Researcher: The target is bacterial ribosome-binding factor A: MPKRAEQIAEVIQRKLNDFFIREIEFPRDSLVTITNVRVTPDLKHAILLLSILPITKTGTVLKIITKRLGQARRFLSQQLTARQCPELKLAVDDFALKNRKIEKLLADIKKPESLN

The starting minibinder is: MSERERRRERLLREFLRQIIRHLRALKRGLRAMRRSGRGSSEERRSIRESVEAFVREQKRLLEDLYRESGDADPELFREIFELFREIFEEIRRD

Backbone model:
């Protein structure tokens, strides 16, 4: 089963993490990492999922990245060459940091279903 | 195996893979930041402390989850605990 969108997402994640390190000045006591990229099946949009530590810097970092999205997309376009370059959107990575989905999984596992 | 049990296993596996993606990205980010040489010693220490606190919280949760369901996906759990170890090593290299 071909996963063209998934292959492109992995390239985007690596290239834009490099761009962030080299070209964007984040608060100096923060670490900003793209932890996942979701590309739509039509390859027109990419959602960048961000881990921002410490979490108190989230708003500031999102504003900084938002101002630079055009630059980030231009850089990405040069890296993708013969590939379509999607429009970029930002989101905070909820799955690894937030415990609500994890708490649900733990609750489901602990429920007694069969004791014998 | 019931449909409910199959669904729980799929959700667990998907969650574990998301954790792996996140931990791999954190490890690479720490390594890249260290190699860049940017920031004062205080700034780098503050980042390491923030990352360590986050990772320790995730590790405690995953240890609980492993006790409850480690037999379902032992290879994914092993990869996660190896990634935790690797991240702590990366933190110490500074």
């Amino acid at each position: 089963m071909p996963k063209r969108a998934e292959q492109i997402a992995e390239v985007i994640q690596r290239k834009l993490n490099d761009f962030f390190i080299r070209e964007i000045e984040f608060p100096r006591d923060s670490l900003v990492t793209i932890t996942n990229v979701r590309v739509t099946p039509d390859l027109k949009h990419a959602i960048l999922l961000l881990s921002i530590l410490p979490i108190t810097k989230t708003g500031t970092v999102l504003k900084i990245i938002t101002k630079r999205l055009g630059q980030a997309r231009r850089f990405l376009s040069q890296q993708l060459t013969a590939r379509q370059c999607p429009e970029l959107k930002l989101a905070v990575d909820d799955f690894a940091l937030k415990n609500r989905k994890i708490e649900k999984l733990l609750a489901d596992i602990k429920k007694p279903e069969s004791l014998n | 195996m019931s449909e409910r049990e199959r669904r729980r296993e799929r959700l667990l596996r998907e969650f574990l893979r998301q954790i792996i993606r996140h931990l791999r990205a954190l490890k690479r980010g720490l390594r890249a930041m260290r190699r860049s040489g940017r920031g004062s010693s205080e700034e780098r220490r503050s980042i390491r402390e923030s990352v360590e606190a986050f990772v320790r919280e995730q590790k405690r949760l995953l240890e609980d989850l492993y006790r409850e369901s480690g037999d379902a996906d032992p290879e994914l759990f092993r990869e996660i605990f190896e990634l935790f170890r690797e991240i702590f090593e990366e933190i110490r290299r500074d």

Modeller: Every structure and every effect on binding described here is computed rather than measured.

Researcher: Summarise what the binder mutations p.Leu26Phe + p.Glu43Val + p.Ser50Glu do to binding.

Modeller: Predicted binding is greatly reduced. Originally, binder Leu26 grazes the target's strands, Glu43 meets target Arg28, and Ser50 meets target Pro54. The candidate cannot be placed reliably, so contacts cannot identify the cause. The starting design remains the running best.

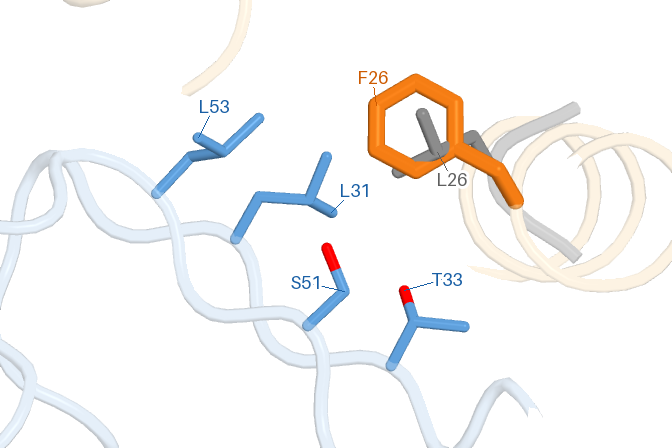
The p.Leu26Phe site, with the old side chain gray, the new one orange, and target Leu31, Thr33, Ser51 and Leu53 blue. Only one of the repeated predictions is pictured each time, with dashes for its possible hydrogen bonds; the text follows the consensus of the predictions, so the two can differ.

Researcher: Predict the consequence of p.Ile19Val + p.Ala25Arg for target engagement.

Modeller: Probably much weaker engagement. Binder Ile19 has no stable contact beforehand, while Ala25 rests against target Thr35. Arginine may be too large there, but without a dependable model of the complex, that is conjecture.

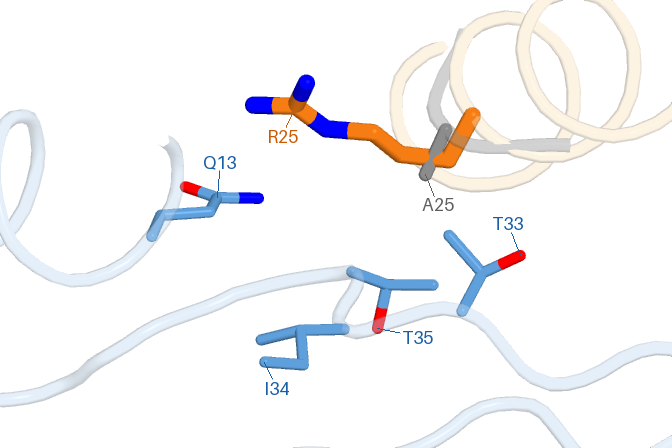
The p.Ala25Arg site with target Gln13, Thr33, Ile34 and Thr35.

Researcher: Does p.Phe15Asp + p.Gly29Phe improve or worsen binding?

Modeller: It is predicted to worsen it severely, and no reliable arrangement emerges. Binder Phe15 originally lies against target Ile102, and Gly29 skims target Leu31 and Thr33. Either a charge beside a hydrophobic surface or a ring in glycine's small space could be responsible.

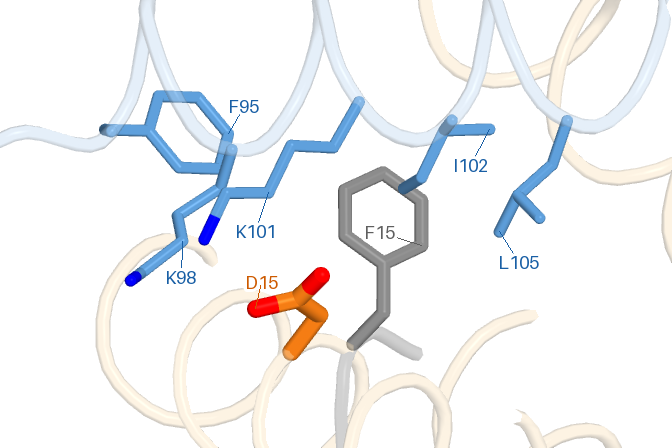
The p.Phe15Asp site with target Phe95, Lys101, Ile102 and Leu105.

Researcher: What is the binding consequence of p.Leu11Phe + p.Leu26Phe?

Modeller: Reduced binding is predicted. Both binder leucines make only glancing contact, whereas Phe11 settles against target Leu105 and Phe26 against target Leu31 and Leu53. Binder Arg38, however, loses its hydrogen bond to the backbone of target Ile21. The extra bulk may shift the fit elsewhere.

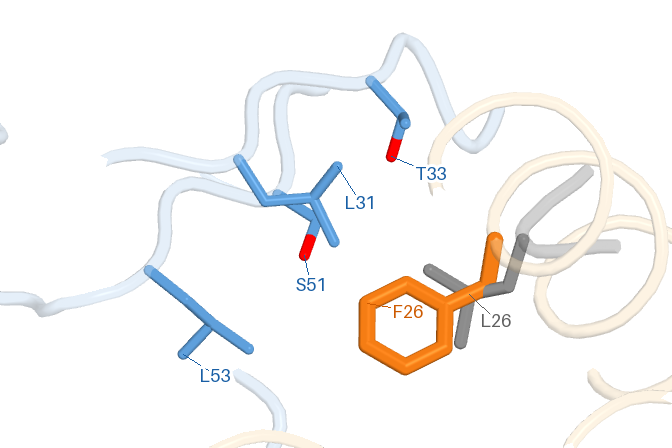
The p.Leu26Phe site with target Leu31, Thr33, Ser51 and Leu53.

Researcher: What do you expect from p.His22Tyr + p.Glu43Leu?

Modeller: Much weaker predicted engagement. In the binder's first helix, His22 hydrogen-bonds to target Ser51 and Asp93. Tyrosine keeps only the Ser51 bond but reaches target Phe95. In the second helix, Leu43 meets target Arg28 and Asp29, lacking the negative charge that suits Arg28. Either polar loss might contribute.

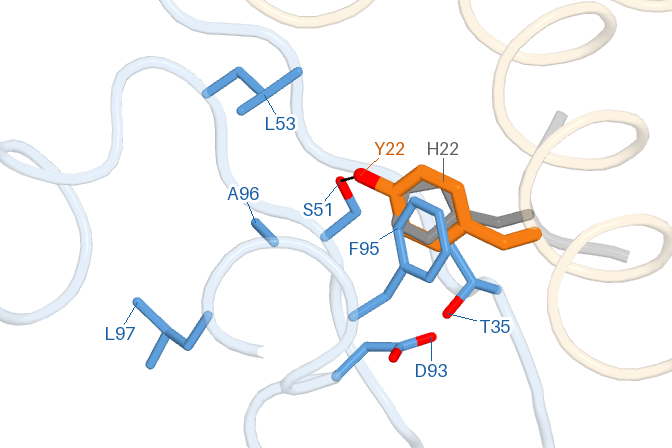
The p.His22Tyr site with target Thr35, Ser51, Asp93 and Phe95.

Researcher: Does p.His22Tyr + p.Gln58Gly help or hurt?

Modeller: Neither; it looks neutral in the prediction, so the starting design stays. Binder Tyr22 again loses the hydrogen bond to target Asp93, while reaching target Phe95 and Lys98. Binder position 58 makes little contact before or after. This suggests that tyrosine is tolerated and casts suspicion on p.Glu43Leu, without isolating it.

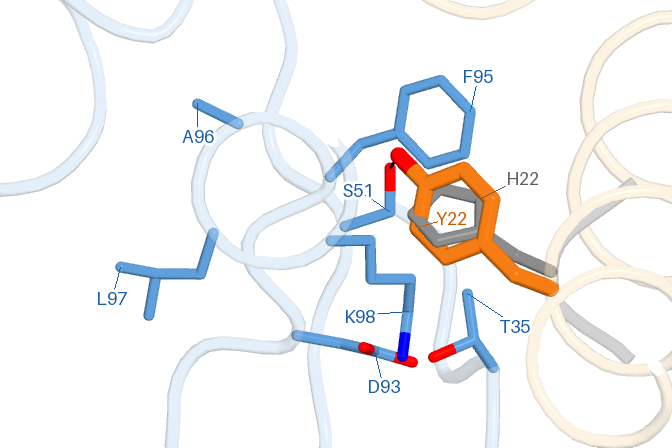
The p.His22Tyr site with target Ser51, Asp93, Phe95 and Lys98.

Researcher: Summarise the effect of p.Met33Tyr + p.Glu42Arg.

Modeller: Enhanced binding is predicted, and this becomes the running best. Binder Met33 only brushes target Leu31, while Tyr33 rests against it, plausibly covering more hydrophobic surface. Binder position 42 has no persistent contact in either form, though its charge reversal could still matter. Elsewhere, binder Leu62 gains target Ile102 and Glu68 gains target Leu106, while His22 loses its hydrogen bond to target Ser51.

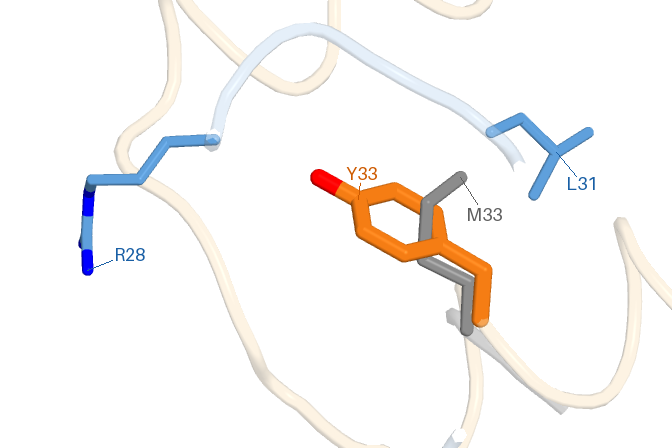
The p.Met33Tyr site with target Arg28 and Leu31.

Researcher: On that background, predict the consequence of p.Phe15Ile + p.His22Tyr.

Modeller: Stronger engagement is expected, and both mutations join the running best. Binder Ile15 keeps phenylalanine's contacts with target Lys101 and Ile102, while binder Leu12 takes over target Leu105. Tyr22 hydrogen-bonds to target Ser51 where histidine bonded to target Asp93, and binder Ile19 and Gln58 gain target Phe95. A closer fit around that ring may explain the gain, but neither mutation can take sole credit.

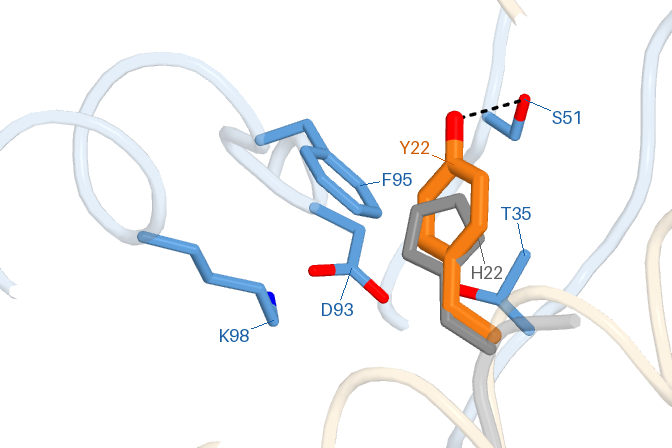
The p.His22Tyr site with target Thr35, Ser51, Asp93, Phe95 and Lys98.

Researcher: Can you tell me whether p.Arg4Glu + p.Tyr22Gln improves or worsens binding?

Modeller: It worsens predicted binding sharply. Binder Arg4 forms a salt bridge with target Asp108, and glutamate puts like charges together instead. Binder Gln22 keeps the hydrogen bond to target Ser51 but no longer lies against target Asp93. Repulsion and loss of the ring may both cost something.

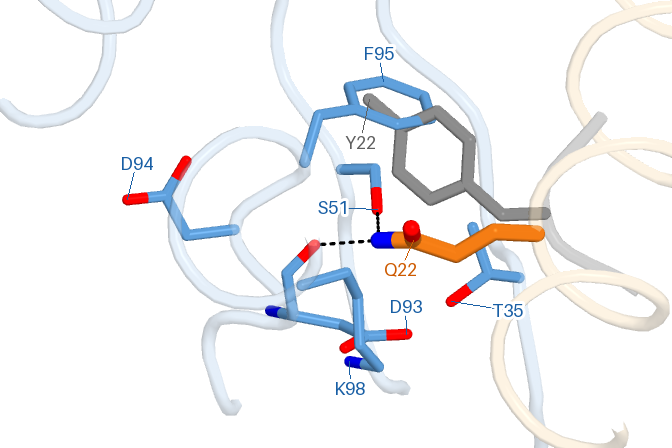
The p.Tyr22Gln site with target Thr35, Ser51, Asp93 and Phe95.

Researcher: What does p.Tyr22Phe + p.Leu62Met mean for binding?

Modeller: Reduced binding, as modelled. Binder Phe22 keeps the ring's contacts but has no hydroxyl to bond with target Ser51. Binder Met62 engages target Ile102 more fully than leucine does, while Ser50 loses target Pro54. The missing hydrogen bond is a plausible cause, though not an isolated one.

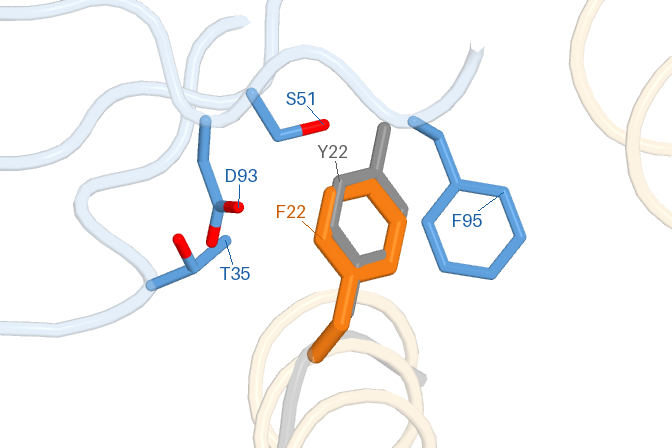
The p.Tyr22Phe site with target Thr35, Ser51, Asp93 and Phe95.

Researcher: Predict engagement with p.Gln58Tyr + p.Leu65Ile.

Modeller: It is expected to weaken. Binder Gln58 lies against target Phe95 and hydrogen-bonds to target Asn99; tyrosine exchanges these for target Ala96 and Ile102. Binder Ile65 keeps target Leu106 but loses leucine's contact with target Ile102. The original side chains seem to fit this target helix better.

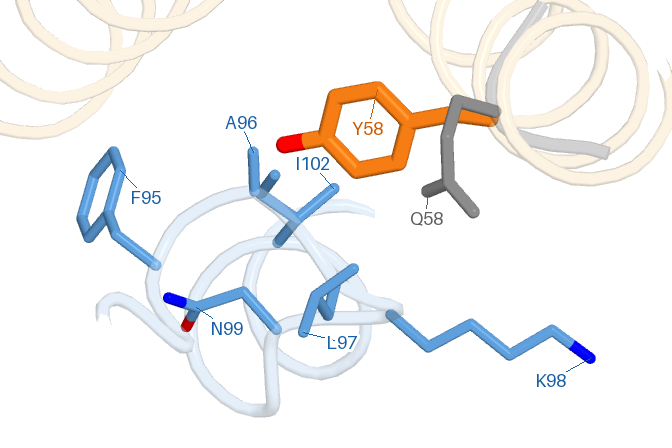
The p.Gln58Tyr site with target Phe95, Ala96, Asn99 and Ile102.

Researcher: Is binding better or worse with p.Tyr22Arg + p.Leu61Phe + p.Glu68Asp?

Modeller: Far worse, by prediction. Binder Arg22 gains a salt bridge with target Asp93 but gives up target Thr35 and Ser51. Phe61 trades target Ile102 for Glu103, and the shorter Asp68 loses target Leu106 and Ile109, scarcely reaching Lys110. Binder Arg4 and Arg8 also lose their salt bridges to target Asp108. The new charge pair apparently cannot offset these losses.

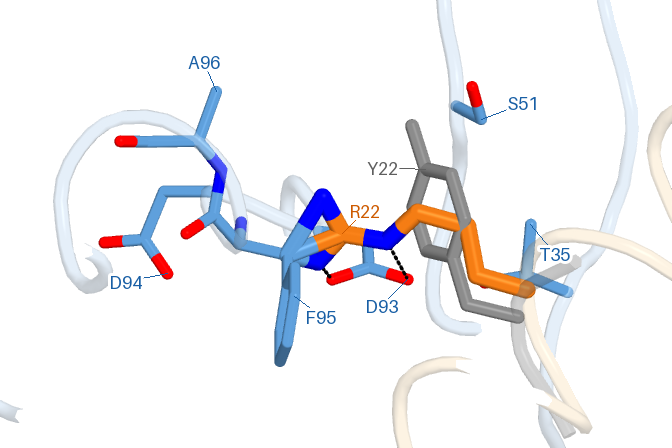
The p.Tyr22Arg site with target Thr35, Ser51, Asp93 and Phe95.

Researcher: Summarise the consequence of p.Tyr22His + p.Leu26Lys.

Modeller: Greatly reduced predicted binding. Binder His22 hydrogen-bonds to target Asp93 instead of Ser51. Lys26, replacing a lightly contacting leucine, bonds to that serine and lies against target Leu53. Since earlier running bests carry histidine, partly burying lysine's charge is a reasonable suspect, although losing tyrosine may add to the cost.

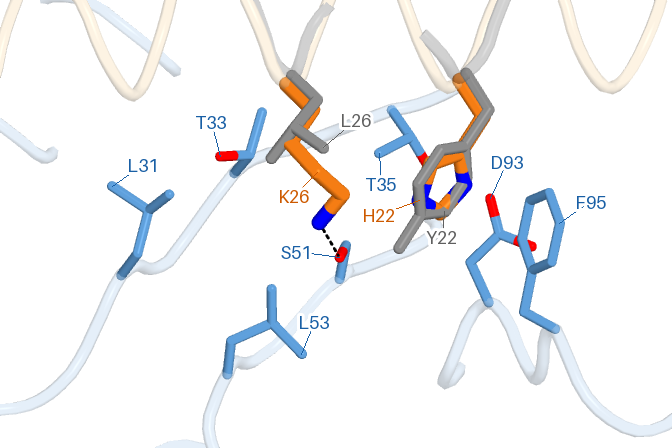
The p.Tyr22His + p.Leu26Lys sites with target Leu31, Ser51, Leu53, Asp93 and Phe95.

Researcher: How would p.Arg38Leu + p.Gln58Phe affect engagement?

Modeller: It is predicted to weaken. Arg38, in a binder loop, hydrogen-bonds to the backbone of target Ile21, whereas leucine merely grazes target Arg28. Binder Phe58 keeps target Phe95 but cannot bond to target Asn99. Both mutations remove hydrogen bonds, which may explain the decline.

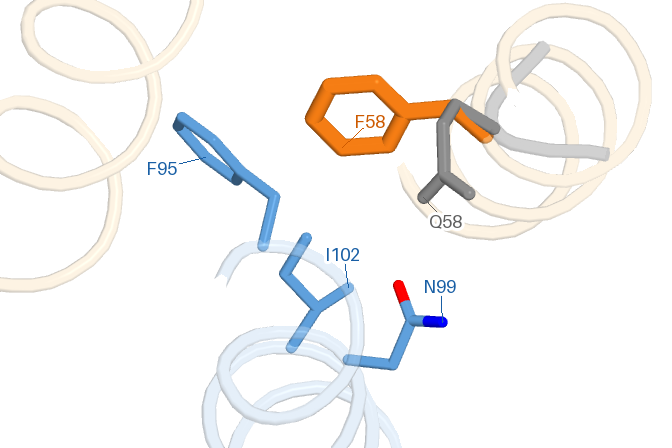
The p.Gln58Phe site with target Phe95, Asn99 and Ile102.

Researcher: Does p.Leu30Ala + p.Glu43Asp improve or worsen binding?

Modeller: Neither; predicted binding is about the same, and the running best stands. Binder Ala30 largely gives up leucine's contact with target Leu31, while Asp43 keeps a negative charge against target Arg28. Binder Tyr33 gains a hydrogen bond to that arginine's backbone, perhaps compensating.

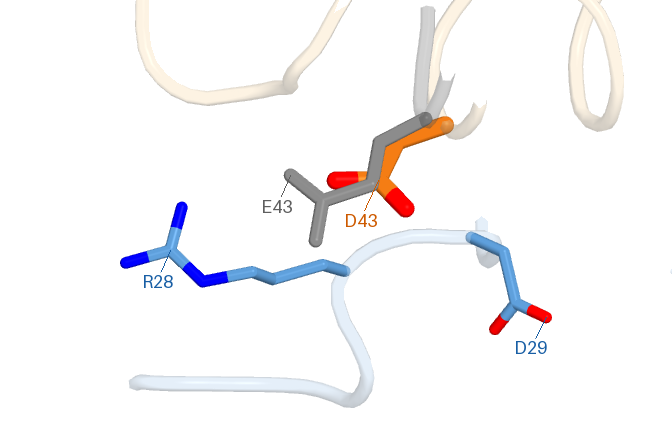
The p.Glu43Asp site with target Arg28 and Asp29.

Researcher: Summarise the effect of p.Leu11Glu + p.Ile47Val + p.Glu68Tyr.

Modeller: Enhanced binding is predicted, making this the running best. Binder Glu11 rests against target Leu105, which leucine only brushed, and Val47 keeps isoleucine's contacts with target Asp29 and Ser30. Tyr68 retains target Leu106 and Lys110, loses Ile109, and adds a backbone hydrogen bond with Lys110. Binder Ile15 and Ile19 gain target Lys98, although Arg4 loses its salt bridge. The benefit may be spread across these adjustments.

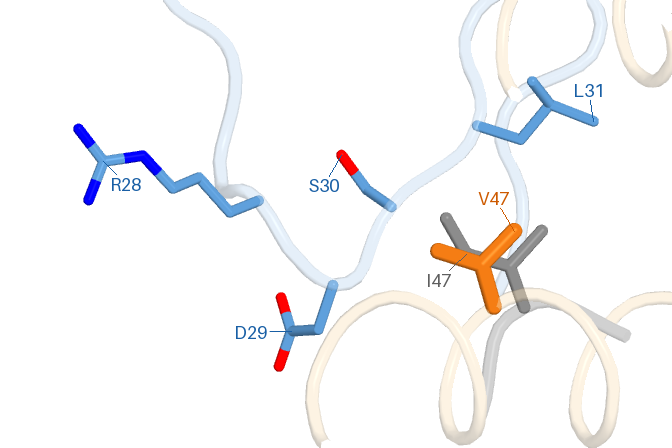
The p.Ile47Val site with target Arg28, Asp29, Ser30 and Leu31.

Researcher: Which design is best overall?

Modeller: That one, with far better predicted binding than the start and a confidently modelled interface. It carries p.Leu11Glu + p.Phe15Ile + p.His22Tyr + p.Met33Tyr + p.Glu42Arg + p.Ile47Val + p.Glu68Tyr.

Its sequence is: MSERERRRERELREILRQIIRYLRALKRGLRAYRRSGRGSSRERRSVRESVEAFVREQKRLLEDLYRYSGDADPELFREIFELFREIFEEIRRD

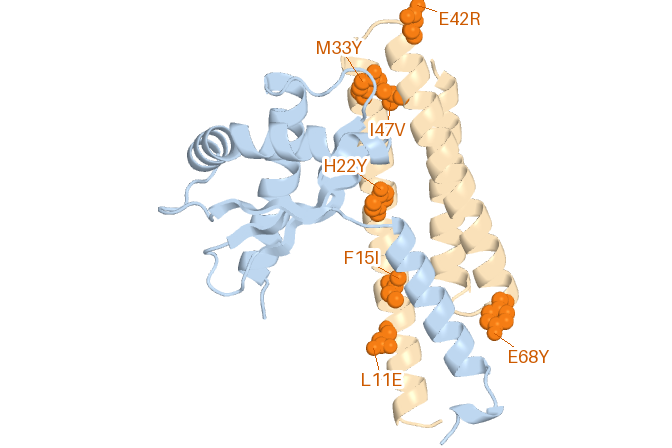
The whole final complex, with the target pale blue, the binder pale orange, and side chains that differ from the start as orange spheres.

Researcher: What does this target want from a binder?

Modeller: Because the mutations come in combinations, individual preferences are inferences. Along the target helix from Phe95 to Lys110, the predictions favor aliphatic side chains at binder positions 12, 15, 19, 62 and 65, with Gln58 hydrogen-bonding to target Asn99 and Tyr68 beside target Leu106 and Lys110.

Across the target's strands and loops, they favor binder Tyr22, whose ring meets target Thr35, Asp93 and Phe95 while its hydroxyl can bond to Ser51. They also favor binder Tyr33 against target Leu31, and an acidic residue at binder position 43 beside target Arg28.

The predictions argue against bulk at binder positions 25 and 29, phenylalanine or lysine at 26, aspartate at 15 or 68, and a negative charge facing target Asp108. They also disfavor giving up the hydrogen bonds of Tyr22 or Gln58 for hydrophobic contact alone.